Mutating an antibody Fv against acyl-coenzyme A thioesterase PaaI

Target, acyl-coenzyme A thioesterase PaaI: MEIINFKKLFENDEYVRRSNISLVELSGDNLVLKMKPEKNQFNAYNILHGAEIFALMDTAAGCLSIAMGRKGVTLDSSVNFISSVFLGEEIYSETKIIHSGKSTEVIEVLAKKGDKIVAKGSFTLFIVGEIEISGKDF

Starting Fv, heavy chain (HC) and light chain (LC), each numbered sequentially: VH: QVQLVQSGAEVKKPGASVKVSCKASGYAFTEFYINWMRQAPGQGLEWMGWINADSGETTYADKFQGRVTFTLDTSISTAYMELSRLRSDDTAVYYCARTRPGSLTVAYWGQGTLVTVSS VL: DVVMTQSPLSLPVTLGQPASISCRSSQSLVDSDGDIELHWYLQKPGQSPQLLIYLASERASGVPDRFSGSGSGTDFTLKISRVEAEDVGVYYCMQNLDGPATFGQGTKLEIK

The predicted pose of the binder on its target:
């Protein structure tokens, strides 16, 4: 029986560190991540790669599953990229649980710059186990 | 749960100063801005300015420039607003509120602090 | 500064009936991305303001779907499809596009 420190698990994720992603809010099942993109995440047109926005959103869905005490892996996703993100802009992901079943969770994720939606997605997670979680308080 | 808790009501004489505190919890304090607004009795809301909780950089509304100071104590996740040279028309309920950088929508407000200025 | 003008300033409504609040701005609130920087707040008696609608038409989290916002340019409307007792309070529109953020005068909604 292992108790996982949630914020330590998140902060030790190498992708999170490399991508300048931070956890800025967790209130119940509302999980908010922030990304401050670095130049190496932008395409040849100086627009943030859609893959980076997707990775922020996928990370948010997975982290919410862990924060709820469940090991979820992404089974399926669908993402619409609505607006471009430029260097110097910060983006946030916000989560909403749509369905929480025995073997699956469906999580909607929005990515925003300010209040404006830059991407919207649905993430279906397959639950592969349970975990005991601590360290969620700010 | 995101929460902003303000200091209690104050009564001041004209010419004095007041310092209102706003203690934040439930989020990463330095990743957001703190706004200050006020509402005089029977009047609408008035924006006073904001402070970036990361850098300490401030912007004050022109009306308050020179009389108001925003400060932070990040070790206790607290923002402060100090208004000097008080006059009777500064009587109001003062609010702190959180916004995201690059966002103009104020979703989380403190409970308000009544400041009464009377001789 | 951008002037925000609300009407009516007082709005008595029978429970279960619709309500409509107007807000006009002294200049367009459309930003360079085409989004409308107009927001609606409710201040219930004895409480701080709470966000209802942002970007003219988007409901804030936890806001019932009987609240809706519409409008463009300088003319905006907040609608309540069926007023409930918990809807009592003062409604404010707010712009945050240009200059200091400014609020309308408020519309006091009451059950008659």
């Amino acid at each position: 029986m292992e108790i996982i420190n949630f914020k330590k698990l998140f902060e030790n994720d190498e992708y999170v560190r490399r991508s300048n992603i931070s956890l800025v809010e967790l209130s119940g099942d509302n999980l908010v991540l922030k990304m401050k993109p670095e130049k190496n995440q932008f395409n040849a047109y100086n627009i943030l790669h859609g893959a980076e926005i997707f990775a922020l959103m996928d990370t948010a869905a997975g982290c919410l599953s862990i924060a709820m005490g469940r090991k979820g892996v992404t089974l399926d996703s669908s993402v619409n990229f609505i607006s471009s993100v430029f260097l110097g802009e910060e983006i946030y992901s916000e989560t909403k649980i749509i369905h929480s079943g025995k073997s699956t969770e469906v999580i909607e994720v929005l990515a925003k710059k300010g209040d404006k939606i830059v991407a919207k997605g649905s993430f279906t997670l397959f639950i592969v186990g349970e975990i005991e979680i601590s360290g969620k308080d700010f | 749960q995101v929460q902003l808790v303000q200091s209690g009501a104050e009564v001041k004489k004209p010419g004095a100063s007041v310092k209102v505190s706003c203690k934040a919890s439930g989020y990463a304090f330095t990743e957001f801005y703190i706004n200050w607004m006020r509402q005089a009795p029977g009047q609408g809301l008035e924006w006073m300015g904001w402070i970036n909780a990361d850098s300490g950089e401030t912007t004050y509304a022109d009306k308050f420039q020179g009389r108001v100071t925003f400060t932070l104590d990040t070790s206790i996740s607290t923002a402060y607003m100090e208004l000097s040279r008080l006059r009777s028309d500064d009587t109001a309920v003062y609010y702190c509120a959180r916004t995201r950088p690059g966002s103009l929508t104020v979703a989380y407000w403190g409970q308000g602090t009544l400041v009464t200025v009377s001789s | 500064d951008v002037v925000m003008t609300q009407s009516p300033l007082s709005l008595p409504v029978t429970l279960g009936q619709p309500a409509s609040i107007s807000c006009r701005s002294s200049q367009s609130l459309v930003d360079s991305d085409g989004d409308i920087e107009l927001h609606w707040y409710l201040q219930k008696p004895g409480q701080s303001p709470q966000l209802l609608i942002y970007l003219a038409s988007e409901r804030a989290s936890g806001v019932p779907d009987r609240f809706s916002g519409s409008g463009s340019g300088t003319d905006f409307t907040l609608k309540i499809s069926r007023v409930e007792a918990e809807d009592v309070g003062v409604y404010y529109c707010m712009q945050n596009l240009d200059g200091p953020a400014t609020f309308g005068q408020g519309t006091k909604l009451e059950i008659k």

All structures and binding changes here are computed predictions, not observations.

Candidate 1. What do HC p.Phe32Val, p.Arg100Pro and p.Gly102Ala do to the starting Fv, our working design?

Prediction: Binding is much less likely, by the model. Originally, HC Phe32 in CDR-H1 rests against target Val24, while HC Arg100 in CDR-H3 lies on target Tyr92 and forms a salt bridge with target Glu94. The candidate cannot be placed reliably, so blaming lost packing and charge is an inference.

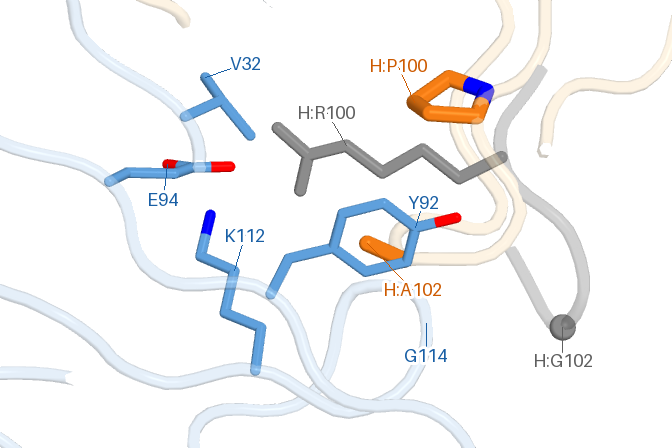
HC p.Arg100Pro and p.Gly102Ala overlaid on the earlier pose near target Tyr92 and Glu94, with old side chains gray, new ones orange and target residues blue. Here and below, any dashes link polar atoms that lie close in one sampled model; a bond that most other predictions lack is treated as absent in the text.

Candidate 2. How does HC p.Ser103His fare with LC p.Asp35Glu and p.Glu37Ile?

Prediction: The combination is computed to be strongly unfavorable. HC Ser103 had hydrogen-bonded to target Asp115, and both CDR-L1 acids had paired with target Lys116. Reshaping these polar contacts may be costly, though no dependable structure emerges.

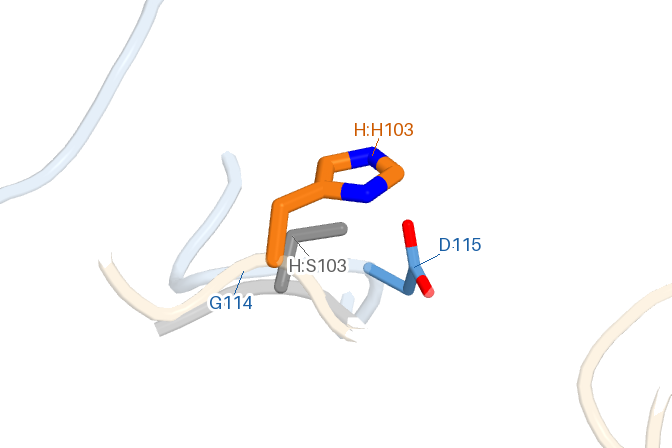
HC p.Ser103His beside target Gly114 and Asp115.

Candidate 3. What follows from HC p.Ala28Phe, p.Glu31Leu and p.Leu104Val?

Prediction: Predicted affinity decreases sharply. In the working design, HC Ala28 shares a backbone hydrogen bond with target Val24, HC Glu31 pairs with target Lys34, and HC Leu104 only grazes the target. The new pose is uncertain, but phenylalanine may crowd the backbone pairing, and leucine cannot form a salt bridge.

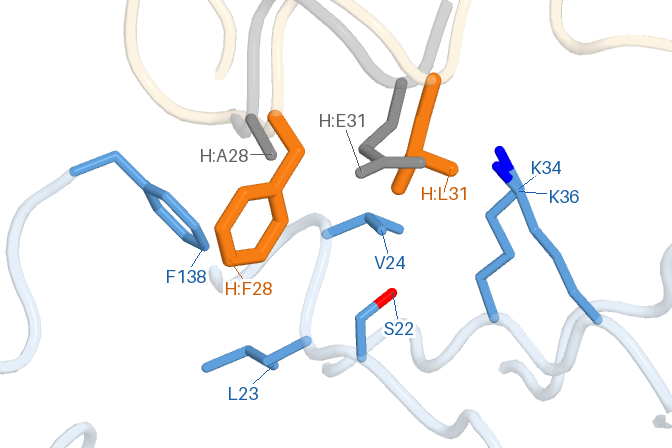
HC p.Ala28Phe and p.Glu31Leu overlaid near target Val24, Lys34 and Phe138.

Candidate 4. What about HC p.Glu31Asp and p.Pro101Thr with LC p.Glu37Arg?

Prediction: Predicted affinity is essentially unchanged, and the working design stays. The shorter HC Asp31 still pairs with target Lys34, and HC position 101 remains peripheral. LC Arg37 gives up the bridge to target Lys116, suggesting that the neighboring LC acids suffice.

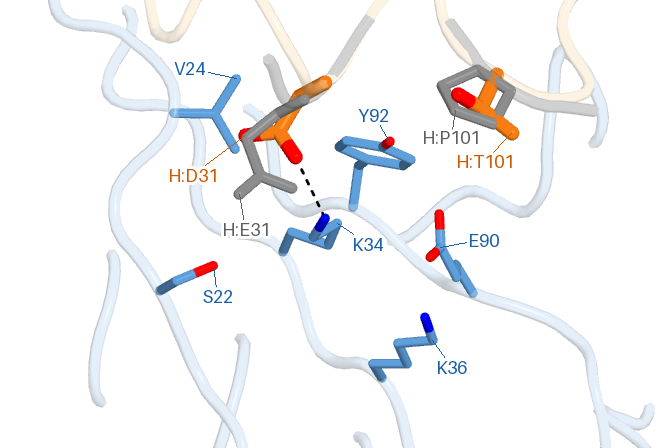
HC p.Glu31Asp and p.Pro101Thr near target Val24, Lys34 and Tyr92.

Candidate 5. How do HC p.Asn52Asp and p.Thr105Val fare with LC p.Asp31Asn?

Prediction: The model finds this candidate far less likely to bind. HC Thr105 had hydrogen-bonded to target Asp115, LC Asp31 had paired with target Lys116, and HC Asn52 had no stable contact. Without a trustworthy pose, the cause remains open.

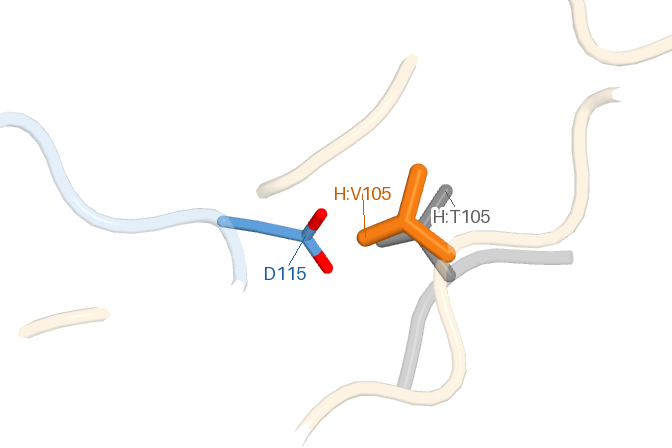
HC p.Thr105Val overlaid beside target Asp115.

Candidate 6. What is the effect of HC p.Tyr27Ile, p.Ala28Phe and p.Ser103His?

Prediction: These mutations are computed to be very unfavorable. They remove the HC Tyr27 ring that lay against target Glu25 and enlarge two small residues facing target Val24 and Asp115. Crowding is plausible, although the new contacts are unresolved.

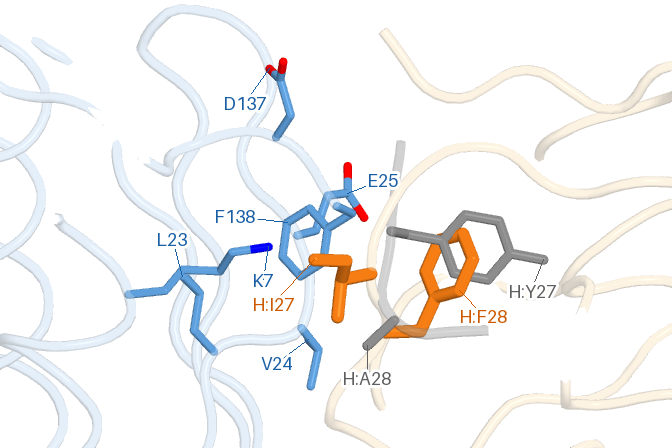
HC p.Tyr27Ile and p.Ala28Phe overlaid near target Val24, Glu25 and Phe138.

Candidate 7. What happens with HC p.Gly26Leu and p.Ser55Asp plus LC p.Ala60Gln?

Prediction: Predicted affinity increases, and this becomes the working design. Where glycine only brushed the target, HC Leu26 forms a backbone hydrogen bond with target Leu26 and packs against target Ser27. This longer pairing of CDR-H1 with the target strand probably helps, but no mutation is tested alone. The other two make no lasting contact, and LC Asp31 loses its bridge to target Lys116.

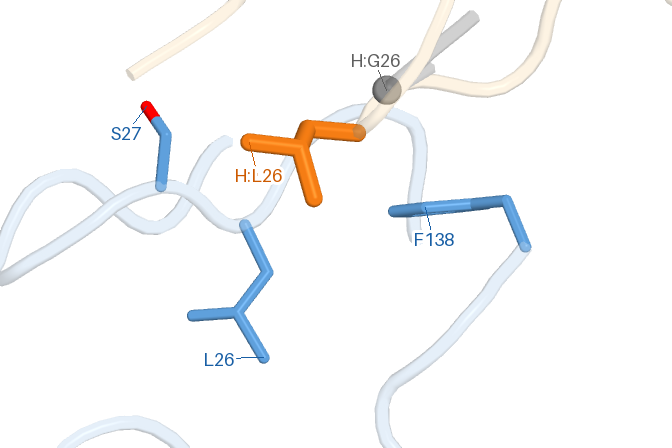
HC p.Gly26Leu beside target Leu26, Ser27 and Phe138.

Candidate 8. How does the working design respond to HC p.Phe32Pro and p.Arg100Asp with LC p.Leu55Ile?

Prediction: A large decrease in affinity is predicted. The replaced residues had touched target Val24, Tyr92, Glu94 and Asp115. No reliable pose results, but HC Asp100 could repel target Glu94, and proline could distort CDR-H1.

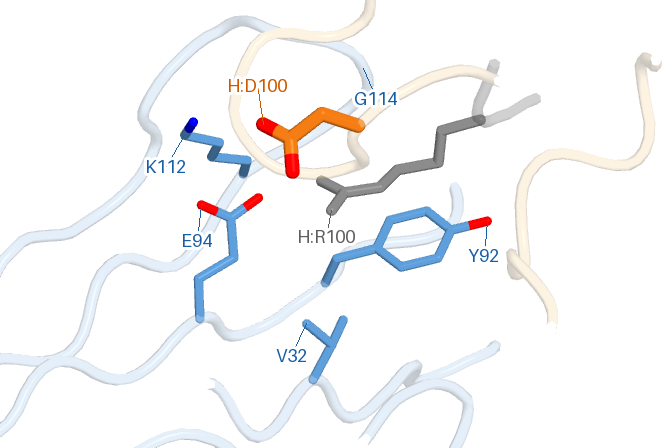
HC p.Arg100Asp overlaid near target Tyr92, Glu94 and Lys112.

Candidate 9. What comes of HC p.Leu26Gly, p.Asn52Asp and p.Thr105Val?

Prediction: By the model, binding becomes much less likely. Glycine may undo the backbone bond to target Leu26, though the pose is unsettled. The other two mutations also appear in candidate 5, which casts suspicion on that pair without separating them.

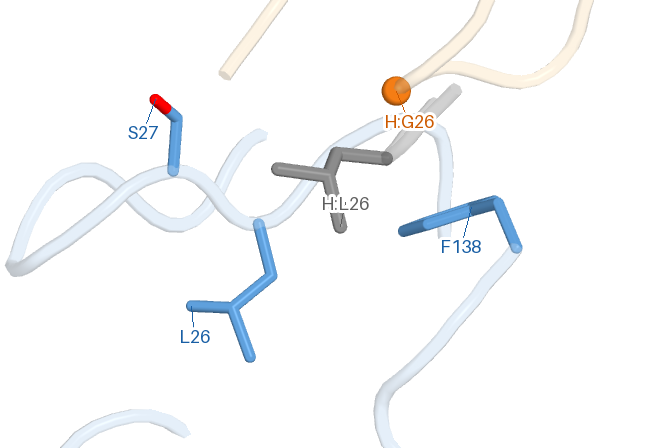
HC p.Leu26Gly beside target Leu26 and Ser27.

Candidate 10. What do HC p.Arg100Leu and p.Pro101Tyr do alongside LC p.Gln60Phe?

Prediction: They are computed to be unfavorable. HC Tyr101 gains packing against target Val24, Val32, Lys34 and Tyr92, but HC Leu100 loses the bridge to target Glu94. The pose shifts, HC Leu26 loses its backbone bond, and LC position 60 still makes no stable contact. The added packing apparently cannot repay the lost polar contacts.

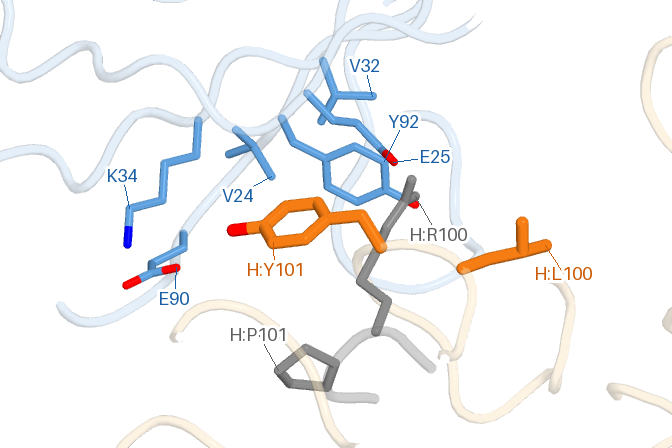
HC p.Pro101Tyr and p.Arg100Leu near target Val24, Lys34 and Tyr92, with the old binder overlaid on the new pose.

Candidate 11. What about HC p.Arg100Lys and p.Ser103Gly with LC p.Leu55Tyr?

Prediction: Predicted affinity decreases. HC Lys100 keeps the bridge to target Glu94 but stops packing against target Tyr92, and HC Gly103 loses the hydrogen bond to target Asp115. LC Tyr55 touches target Lys116 instead of Asp115. Charge alone may not replace arginine, although the other mutations could be responsible.

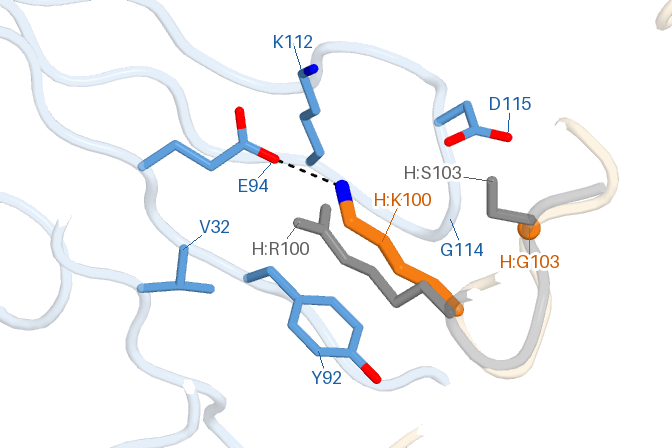
HC p.Arg100Lys and p.Ser103Gly near target Tyr92, Glu94 and Asp115.

Candidate 12. How do HC p.Leu26Gly, p.Ala28Pro and p.Thr105Ile fare?

Prediction: The set is computed to be highly unfavorable, and its placement is unreliable. HC positions 26 and 28 had made backbone bonds to target Leu26 and Val24. Flexible glycine and proline, which lacks an amide hydrogen, could disrupt both. The role of HC Ile105 cannot be separated here.

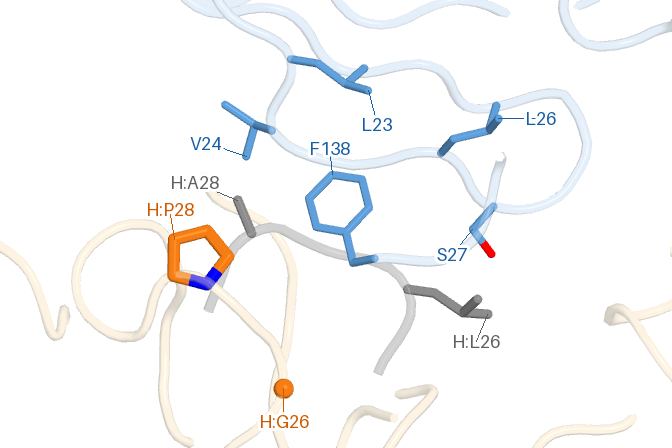
HC p.Ala28Pro and p.Leu26Gly beside target Val24, Leu26 and Phe138.

Candidate 13. What results from HC p.Ala28Trp and p.Thr105Lys with LC p.Leu55Tyr?

Prediction: Predicted affinity decreases steeply, with no convincing pose. Tryptophan may not fit where HC Ala28 nestled against target Val24 and Phe138. The other mutations both replace residues that touched target Asp115, and may also contribute.

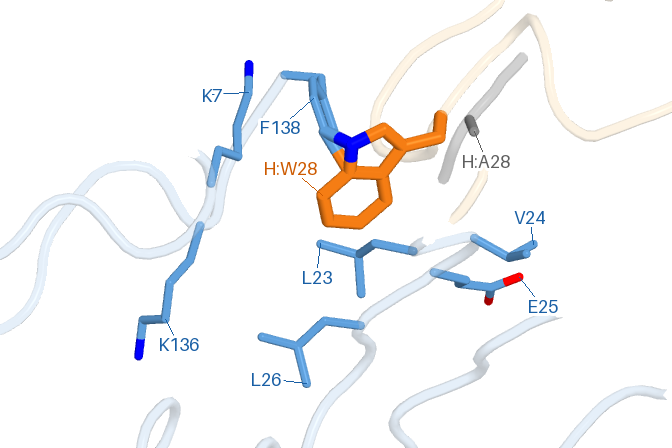
HC p.Ala28Trp near target Val24 and Phe138.

Candidate 14. What happens with HC p.Arg98Lys, p.Arg100His and p.Gly102Leu?

Prediction: The model makes this candidate far less likely to bind. The two arginines had paired with target Glu25 and Glu94, respectively. Shorter lysine and mostly neutral histidine may pair poorly, and leucine adds bulk near target Gly114, but no firm structure confirms this.

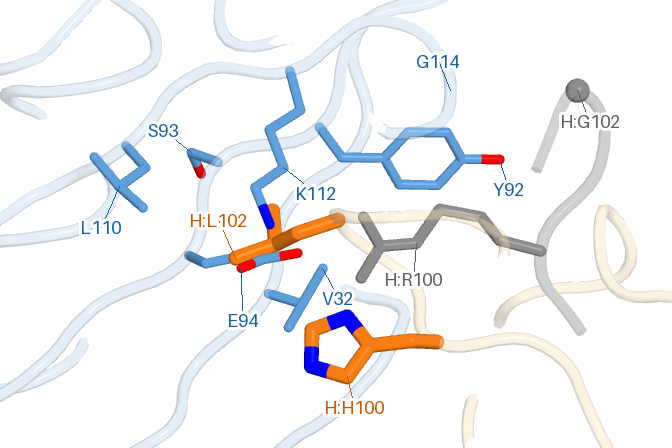
HC p.Gly102Leu and p.Arg100His overlaid near target Tyr92, Glu94 and Gly114.

Candidate 15. What is the effect of HC p.Leu26Met, p.Thr105Ile and p.Ala107Arg?

Prediction: The combination is computed to be favorable and becomes the working design. Alanine made no stable contact, but HC Arg107 forms a salt bridge with target Asp115, despite the nearby positive target Lys112. HC Ile105 packs against that aspartate in place of threonine's hydrogen bond, and HC Arg100 gains a hydrogen bond to the target Gly114 backbone. These gains seem to outweigh the backbone bond lost by HC Met26 and the packing lost by LC Leu55.

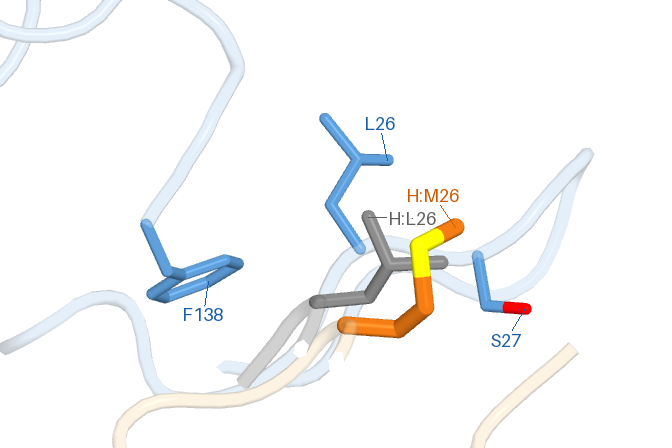
HC p.Leu26Met beside target Leu26, Ser27 and Phe138.

Candidate 15 is the best design overall: VH: QVQLVQSGAEVKKPGASVKVSCKASMYAFTEFYINWMRQAPGQGLEWMGWINADDGETTYADKFQGRVTFTLDTSISTAYMELSRLRSDDTAVYYCARTRPGSLIVRYWGQGTLVTVSS VL: DVVMTQSPLSLPVTLGQPASISCRSSQSLVDSDGDIELHWYLQKPGQSPQLLIYLASERQSGVPDRFSGSGSGTDFTLKISRVEAEDVGVYYCMQNLDGPATFGQGTKLEIK

Relative to the start, it carries HC p.Gly26Met, p.Ser55Asp, p.Thr105Ile and p.Ala107Arg, plus LC p.Ala60Gln. By the model it is far more likely to bind, and its interface is predicted with moderate confidence.

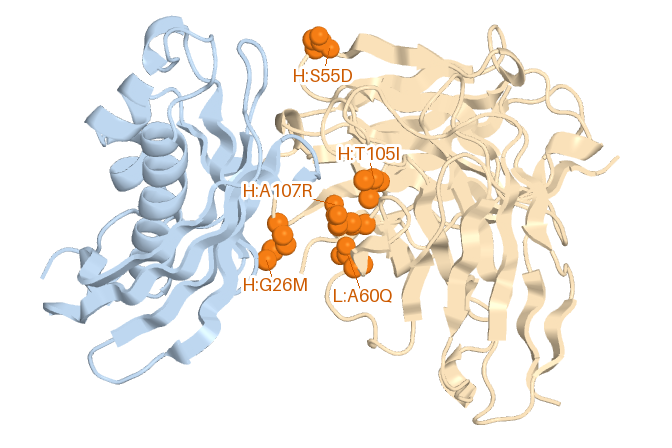
The final complex, with the target pale blue, the binder pale orange and side chains that differ from the start as orange spheres.

The predictions favor a binder that follows the target strand around Val24 and Glu25, with a small HC Ala28, aromatic HC Tyr27 and Phe32, and an acid at HC position 31 for target Lys34. They favor arginines at HC positions 98, 100 and 107, facing target Glu25, Glu94 and Asp115. A small polar HC Ser103 and a nonpolar HC Ile105 also meet that aspartate, while CDR-L1 acids surround target Lys116, with LC Glu37 apparently dispensable. Because the mutations come in groups, each preference is an inference. The predictions argue against bulk or proline at HC position 28, replacing HC Arg100 or Ser103, and combining HC Asp52 with Val105.